User: The target is protocatechuate 3,4-dioxygenase subunit alpha, a bacterial protein.
Target sequence: MGAPATTPSQTVGPFFALPQGMLWDDGPELVPADREGAFVLRGVLRDGNGDPVPDGVIEIWQADEQGRFDHPDDPRPESSGWQGFGRCGTDPEGRFWFRTVKPGPLPTPGGQTEAPHIDVTVLARGMLNRVVTRVYFPDEAANDTDPVLSAVPAQRRDTLIGVAEADGVRFDIRLQGDGETVFFAV
Starting binder, 90 residues: GVLAQYPVVIEDLDLFSEESIDTIREVAEETLDLYFNEKGYEIIDSNFFPYQLLLRARVRKKGGNPHLIDLDLEDNGDGEYTLIIRLPRF

Modelled complex:
Amino acid sequence: MGAPATTPSQTVGPFFALPQGMLWDDGPELVPADREGAFVLRGVLRDGNGDPVPDGVIEIWQADEQGRFDHPDDPRPESSGWQGFGRCGTDPEGRFWFRTVKPGPLPTPGGQTEAPHIDVTVLARGMLNRVVTRVYFPDEAANDTDPVLSAVPAQRRDTLIGVAEADGVRFDIRLQGDGETVFFAV
Amino acid sequence: GVLAQYPVVIEDLDLFSEESIDTIREVAEETLDLYFNEKGYEIIDSNFFPYQLLLRARVRKKGGNPHLIDLDLEDNGDGEYTLIIRLPRF
């Protein structure tokens, strides 16, 4: 008698926000390595002193390449069949990564369109609140009209825009201090 | 957004105590089960993050795609909490 393949509750041990202590079906590889359009999103999680955070958990959630999110707030009626969710614990130098595809722009219930972006949640031992943010893409003119990014003070918008690299996008996350990443209310 | 809120009492919460963590997790899991199973959703999986007082789960109605759900505990003081079931924004 093996463990159920679809156990509804996976209990993380009481002291684990770290990858080695977590049971999860999802990791940093949202798509196979040979998927057309695949790229690497990577970054470093740093605390208010600029030091790497080695016990963080980064989760991402994104629409597919057609902008389908499969969320009750998505006004479109049909499912894409793909949930763009990934999870990665940080390493001793605070590094995290994901392999994914670029999401399409998203229509909203209010009739606006959001630029391509990936939703990011950060959890770490010693943080009593999770923080949420977004990474936008550097090559997107739609960033200029994105309703969420437009509400961010202009001088802080760059903290939400990834930096292009040869094989992907870099998104460093600073929890406090100079260059603090903009975080949103949950 | 917020789907539901429930007042609860969890006395003497200690994030370093396995007993307290187990109690919180069980209350959170039971609350999630009661809310979603009655509405015809199944809970696919969940992870409890004790330092954040967060149960992060995925739920699905038959034949549908999974949805990400957060259940937060807000500390109101004196052993009183509010359990908040949220549908995260995208």
């Amino acid at each position: 008698m093996g463990a159920p393949a679809t156990t509804p509750s996976q209990t993380v041990g009481p002291f684990f926000a770290l990858p080695q202590g977590m049971l999860w079906d999802d990791g940093p590889e949202l798509v196979p390595a040979d998927r057309e359009g695949a790229f690497v999103l990577r970054g470093v999680l740093r605390d208010g002193n600029g030091d790497p955070v080695p016990d963080g958990v980064i989760e991402i959630w994104q629409a597919d390449e057609q902008g389908r999110f499969d969320h009750p707030d998505d006004p479109r009626p049909e499912s894409s069949g793909w949930q763009g969710f990934g999870r990665c614990g940080t390493d001793p130098e605070g590094r995290f990564w994901f392999r994914t595809v670029k999401p399409g722009p998203l229509p909203t219930p209010g009739g606006q369109t959001e630029a391509p972006h990936i939703d990011v949640t950060v959890l770490a031992r010693g943080m009593l609140n999770r923080v949420v943010t977004r990474v936008y893409f550097p090559d997107e003119a739609a960033n200029d009209t994105d309703p969420v990014l437009s509400a961010v003070p202009a001088q802080r918008r760059d903290t939400l825009i990834g930096v292009a690299e040869a094989d992907g996008v870099r998104f460093d996350i600073r929890l406090q201090g100079d260059g603090e990443t903009v975080f949103f209310a949950v | 957004g917020v789907l539901a809120q429930y007042p609860v009492v969890i006395e003497d919460l200690d994030l370093f105590s396995e007993e307290s963590i187990d109690t919180i997790r069980e209350v959170a899991e039971e609350t999630l089960d009661l809310y979603f199973n009655e509405k015809g959703y199944e809970i696919i999986d969940s992870n409890f993050f004790p330092y954040q007082l967060l149960l992060r789960a995925r739920v699905r109605k038959k034949g549908g795609n999974p949805h990400l759900i957060d259940l937060d505990l807000e500390d109101n003081g004196d052993g009183e909490y509010t359990l908040i079931i949220r549908l995260p924004r995208f």
Every structure and every binding outcome discussed here is computed by a model; none is measured.
The first variant carries Pro50Val. Pro50 sits in a binder loop and packs against the target's Pro14. How is predicted binding affected by this swap?

Advisor: Negatively, by prediction: the variant ranks worse, and the starting design remains the incumbent. Val50 still packs on the target's Pro14 and also reaches Gly13, so the contacts don't explain the loss. One possible reason is that valine holds a loop less rigidly than proline does.

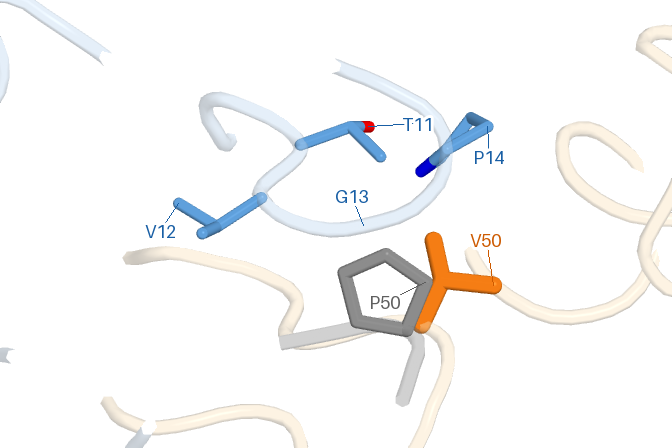
Close-up of Pro50Val, with the old side chain in gray, the new one in orange and the target's Thr11, Val12, Gly13 and Pro14 in blue. In every panel, a dashed line is a polar contact in that particular model; some don't hold up in repeat predictions, and the text doesn't count them.

User: Next, Arg56Tyr + Arg89Lys + Phe90Leu. On the third strand, Arg56 forms a salt bridge with the target's Glu59 and both hydrogen-bonds and packs on Thr121, though it also lies near Arg130, a like charge. In the C-terminal loop, Arg89 only grazes Trp61 and Asp119. Its neighbour Phe90 packs on Phe69, His71, Asp73 and Leu106, and its backbone hydrogen-bonds to Arg134. State whether this combination is favourable or unfavourable for binding.

Advisor: Unfavourable, and the predicted drop is large. The incumbent stays. The model finds no reliable placement for this variant, so there are no new contacts to read. Tyrosine has no positive charge to pair with Glu59, which may contribute, but the three swaps can't be separated.

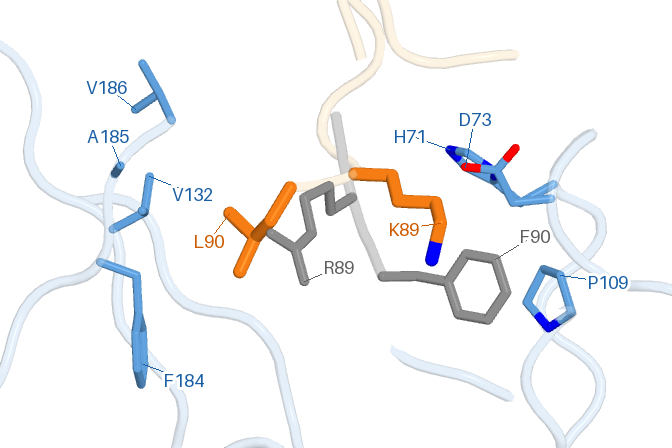
Close-up of Phe90Leu and Arg89Lys, with the variant laid onto the earlier design's pose, near the target's His71, Asp73, Pro109, Val132, Phe184, Ala185 and Val186.

User: Were the binder to carry Glu29His + Pro66Asn + Arg89Phe, how would it fare against the target relative to the incumbent? Glu29, on the first helix, hydrogen-bonds to the target's Ser9. Pro66, in a loop, packs on Gln83. Arg89 is the same residue that only grazes Trp61 and Asp119.

Advisor: Likely much worse than the incumbent, which is kept. Again the predicted complex is too uncertain to show what the new side chains touch. Losing the negative charge of Glu29 or the compact ring of Pro66 could matter, but nothing here tells the three swaps apart.

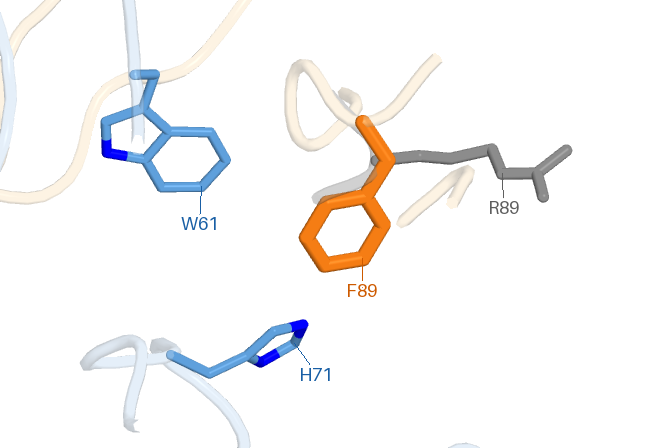
Close-up of Arg89Phe, with the target's Trp61 and His71.

User: How is binding affected by Ile43Val + Ser46Asn + Gly79Asn? Ile43 and Ser46 are on the second strand, Gly79 in a loop. Ser46 pairs with the target's Gln10, backbone to backbone. The other two have no steady contact with the target.

Advisor: Negatively, the model predicts, by a plain but not extreme margin. The incumbent holds its place. No dependable pose comes out, and the old contacts don't explain the result: the Ser46 hydrogen bond runs through the backbone, which a side-chain swap need not break.

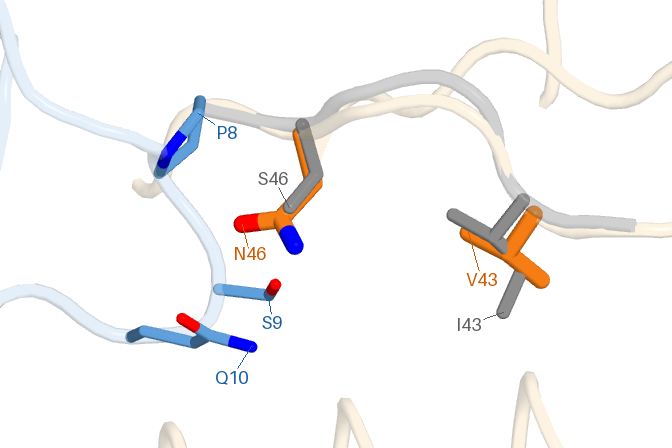
Close-up of Ser46Asn and Ile43Val, with the target's Pro8, Ser9 and Gln10.

User: State whether Leu54Phe is favourable or unfavourable for binding. Leu54 lies on the third strand and packs on the target's Arg130.

Advisor: Favourable: this variant is predicted to bind better, and it becomes the new incumbent. Phe54 keeps the packing on Arg130 and adds Leu123. The likely reason is size, since the larger aromatic ring can cover both residues. As the only swap made, it accounts for the gain.

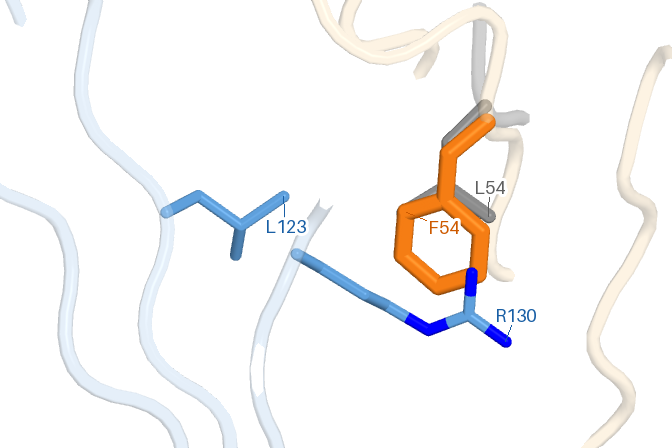
Close-up of Leu54Phe, with the target's Leu123 and Arg130.

User: Were the binder, now with Phe54, to carry Asp72Lys, how would it fare relative to the incumbent? Asp72 is on the fourth strand and forms a salt bridge with the target's Arg130.

Advisor: Likely far worse, so the incumbent is unchanged. The model can't settle on a pose, but charge offers a simple reading: lysine puts a positive group where a negative one was paired with Arg130, so attraction probably turns into repulsion.

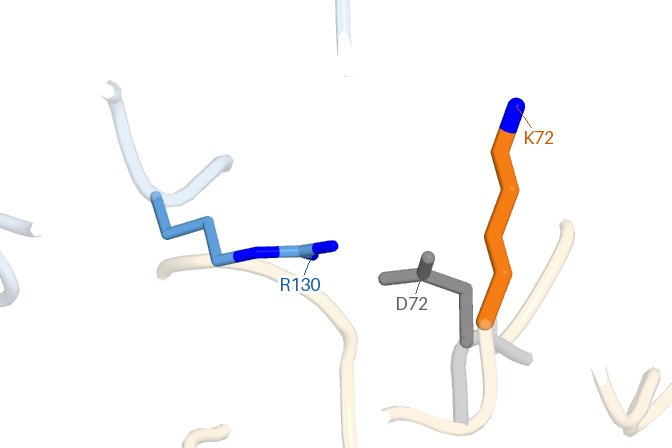
Close-up of Asp72Lys, with the variant laid onto the earlier design's pose, beside the target's Arg130.

User: How is binding affected by Asp45Glu + Ser46Glu + Arg58Glu? Asp45, on the second strand, already sits near two like charges, the target's Asp25 and Asp26. Ser46 shows no steady side-chain role at the interface, and Arg58, on the third strand, forms a salt bridge with Asp26.

Advisor: Very negatively, by prediction, and the incumbent stays. The pose is unresolved here too. Together the swaps remove a positive charge and add negative ones close to an acidic patch, so repulsion is the likely cause, though the share of each swap is unknown.

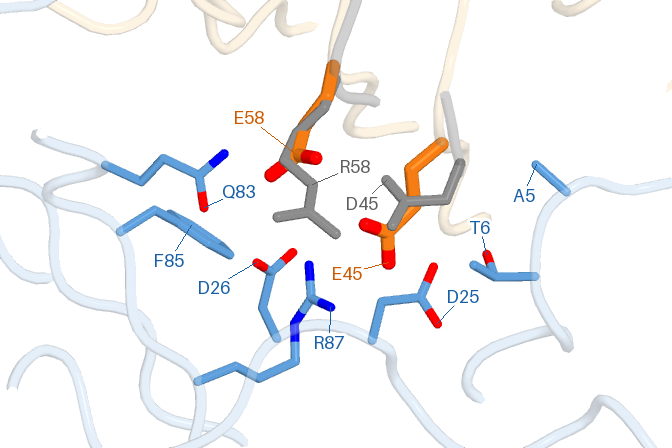
Close-up of Asp45Glu and Arg58Glu, with the target's Ala5, Thr6, Asp25, Asp26, Gln83, Phe85 and Arg87.

User: State whether Glu18Leu is favourable or unfavourable for binding. Glu18 is on the first helix and makes no steady contact with the target.

Advisor: Unfavourable, with a large predicted loss, so the incumbent is kept. The variant has no trustworthy pose, and since Glu18 touches nothing steadily, the contacts can't say why the swap costs so much.

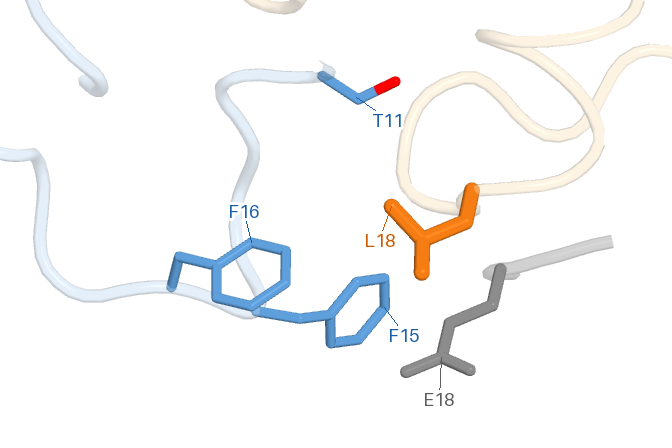
Close-up of Glu18Leu, with the variant laid onto the earlier design's pose, near the target's Thr11, Phe15 and Phe16.

User: Were the binder to carry Arg25Met, how would it fare against the target relative to the incumbent? Arg25 is on the same helix and makes only marginal contact with Thr11.

Advisor: Likely on par with it, so the swap isn't carried forward. Met25 has no steady contact. Elsewhere, the binder's His67 now packs on the target's Trp61, while Arg89 loses a salt bridge with Glu114. The original contact is probably too slight for its loss to matter.

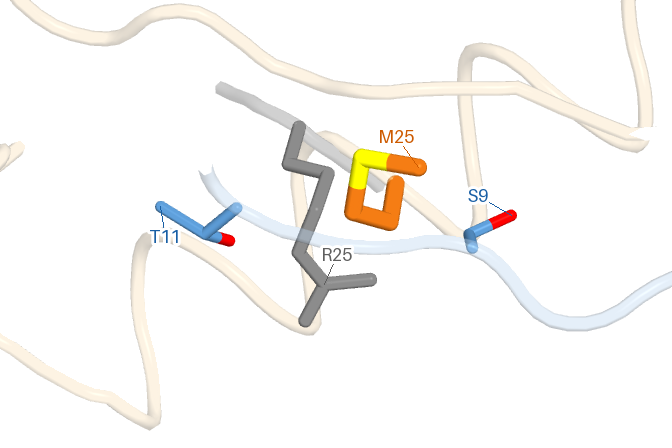
Close-up of Arg25Met, with the target's Ser9 and Thr11.

User: How is binding affected by Phe48Trp + Phe54Asn + Arg58Ile? Phe48, on the second strand, has no steady contact. Phe54 packs on Leu123 and Arg130, and Arg58 has its salt bridge with Asp26.

Advisor: Strongly negatively, according to the model, and the incumbent remains. Trp48 still finds no steady partner. Asn54 hydrogen-bonds to and packs on Arg130 but loses Leu123, while Ile58 packs on Trp24 and Phe85. The whole pose shifts: Tyr35, Phe36 and Tyr41 of the binder pick up contacts with Pro72 or Asp73, while Asn47, Tyr51 and Gln52 lose theirs with Arg87, Arg125 and the backbone of Ala124. An uncharged isoleucine can't replace the pairing with Asp26, which may be part of the cause.

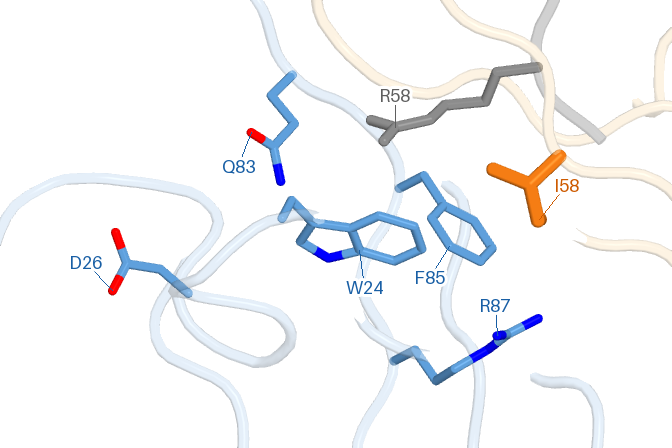
Close-up of Arg58Ile, with the target's Trp24, Asp26, Gln83, Phe85 and Arg87.

User: State whether Phe48Ile + Tyr51Ala + Arg86Gln is favourable or unfavourable for binding. Phe48 is still without a steady contact. Tyr51, in a loop, packs on the target's Arg125. Arg86, on the fifth strand, packs on Val186 but lies near the like charge of Arg130.

Advisor: Unfavourable, and by a wide predicted margin. The incumbent doesn't change. No confident arrangement emerges. Alanine is too small to replace tyrosine's packing on Arg125, a plausible factor, but the other two swaps may be as much to blame.

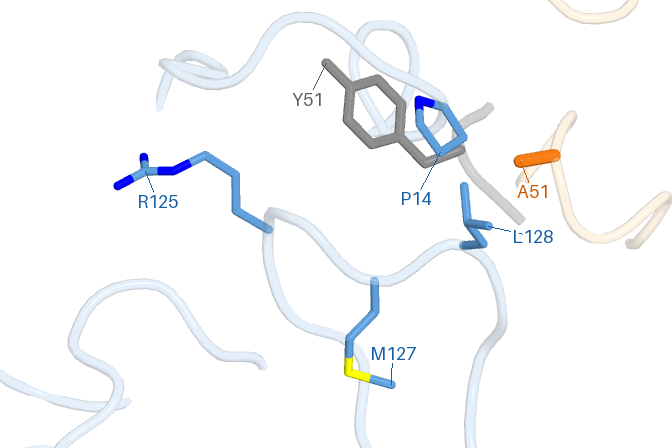
Close-up of Tyr51Ala, with the target's Pro14, Arg125, Met127 and Leu128.

User: Were the binder to carry Arg89Tyr alone, how would it fare relative to the incumbent? In the incumbent, Arg89 forms a salt bridge with the target's Glu114 but sits close to Arg134, a like charge.

Advisor: Likely about level with it, so the incumbent stands. Tyr89 packs on Trp61 and Asp119 instead, and the backbone hydrogen bond from the binder's Pro88 to His71 disappears. Aromatic packing probably makes up for the lost charge pair.

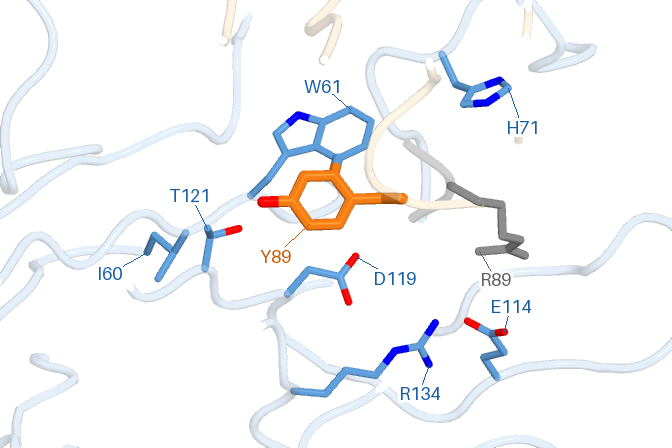
Close-up of Arg89Tyr, with the target's Ile60, Trp61, His71, Glu114, Asp119, Thr121 and Arg134.

User: How is binding affected by Ile43Ser + Asp70Tyr + Phe90Tyr? Ile43 has no steady contact. Asp70, on the fourth strand, forms a salt bridge with Arg130, and Phe90 packs on Trp61, Phe69 and Asp119.

Advisor: Very negatively, in the model's estimate, and the incumbent is retained. Ser43 packs on Thr7, Tyr70 packs on Arg130 without a salt bridge, and Tyr90 packs on Phe69, Asp73 and Asp74 while hydrogen-bonding to the backbone of Asp73. The pose also moves: Arg56 loses Thr121 and ends up near the like charge of Arg87, and Tyr51 loses Arg125. The missing negative charge at position 70 is a likely contributor, not a proven one.

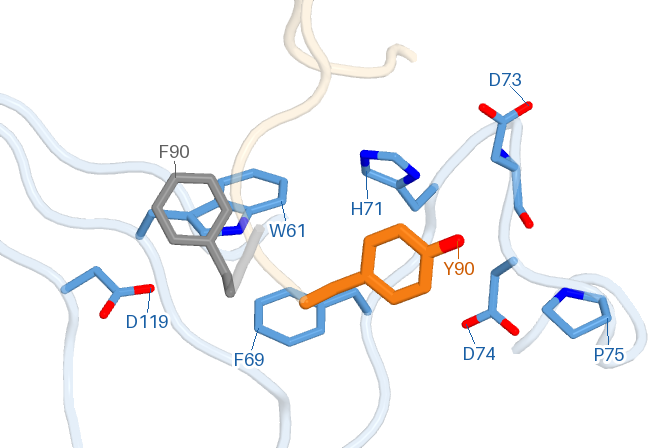
Close-up of Phe90Tyr, with the target's Trp61, Phe69, His71, Asp73, Asp74, Pro75 and Asp119.

User: State whether Asn47Phe + Asn65Gln + Phe90Met is favourable or unfavourable for binding. Asn47, on the second strand, packs on Trp24 and hydrogen-bonds to Arg87. Asn65, in a loop, hydrogen-bonds to Asp70 and Ser79 of the target and packs on that Asp70. Phe90 has the contacts just described.

Advisor: Favourable, with a large predicted gain, so this variant becomes the incumbent. Phe47 packs on Gln10, Val12, Trp24 and Arg87. Gln65 keeps only the packing on Asp70. Met90 packs on Phe69, His71, Asp73 and Asp74, with backbone hydrogen bonds to His71 and Arg134. His67 gains Trp61, while Arg89 loses Glu114. The broader cover from the phenylalanine ring at 47 is a likely source of the gain, but the swaps were not tested singly.

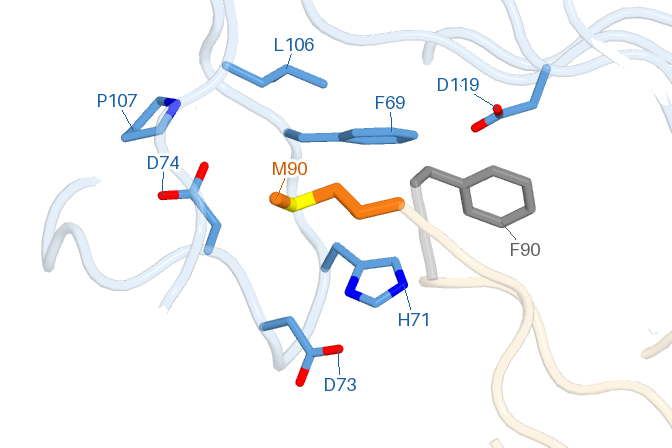
Close-up of Phe90Met, with the target's Phe69, His71, Asp73, Asp74, Leu106, Pro107 and Asp119.

User: Were this new incumbent to carry Gln65Leu + Leu68Ile + Arg86Glu, how would it fare? Gln65 packs on the target's Asp70. Leu68, on the fourth strand, packs on Trp61 and Phe85. Arg86 packs on Val186 and hydrogen-bonds to its backbone, still near Arg130.

Advisor: Likely worse, so the incumbent keeps its place. Leu65 packs on Asp70 and Gly81, and Ile68 on Trp61, Gln83 and Phe85, but Glu86 has no steady contact. Arg56 also loses Thr121. The lost hold on Val186 may be one reason, though the swaps can't be disentangled.

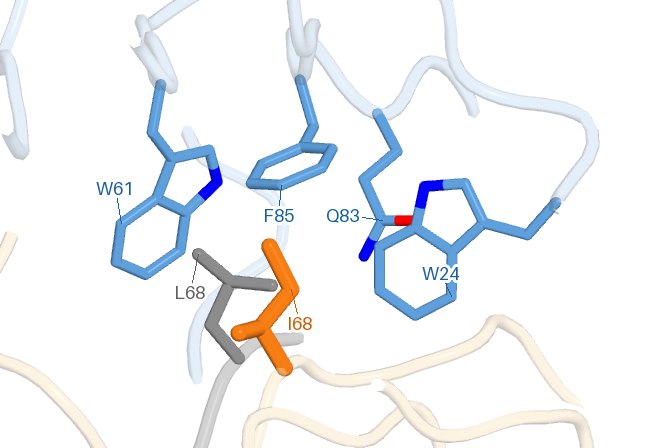
Close-up of Leu68Ile, with the target's Trp24, Trp61, Gln83 and Phe85.

User: Which design ends up best, and what does it carry?

Advisor: The best is the variant with Asn47Phe + Asn65Gln + Phe90Met, built on Leu54Phe. It is predicted to bind far better than the starting design.
Final binder: GVLAQYPVVIEDLDLFSEESIDTIREVAEETLDLYFNEKGYEIIDSFFFPYQLFLRARVRKKGGQPHLIDLDLEDNGDGEYTLIIRLPRM

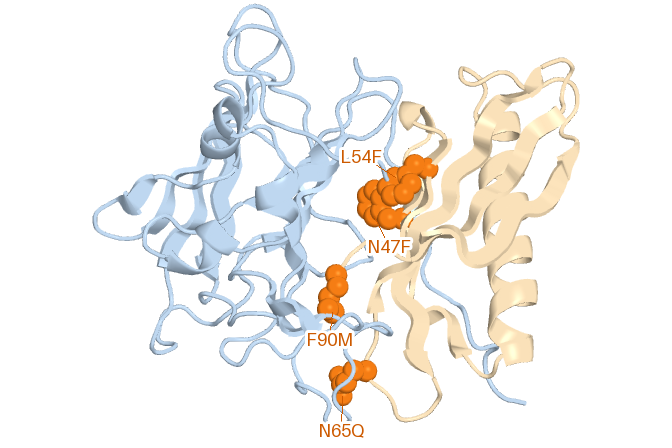
The whole final complex, target in pale blue and binder in pale orange, with the side chains that differ from the start as orange spheres.

User: So what does this target want from a binder?

Advisor: The predictions favor matching its charges first. The target's Arg130 wants acids facing it: Asp72 is the clearest case, since lysine there is costly on its own, and Asp70 probably plays the same part. Near the target's Asp26 and Glu59, they favor keeping arginine at 58 and 56. Every replacement tried at those two positions ranks far worse, though always alongside other swaps.

Next comes broad packing. Phenylalanine at 54 is favored over leucine by a direct comparison, covering Leu123 and Arg130. Phenylalanine at 47, over Val12 and Trp24, and methionine at 90, over Phe69 and His71, look good as part of a winning set, without separate proof.

Some positions are best left alone: Pro50, where valine ranks worse, and Glu18, where leucine ranks far worse for no visible reason. Others are forgiving: Arg25 accepts methionine and Arg89 accepts tyrosine with little predicted change. Above all, avoid positive charge facing Arg130 at position 72, and be wary of extra negative charge beside Asp25 and Asp26.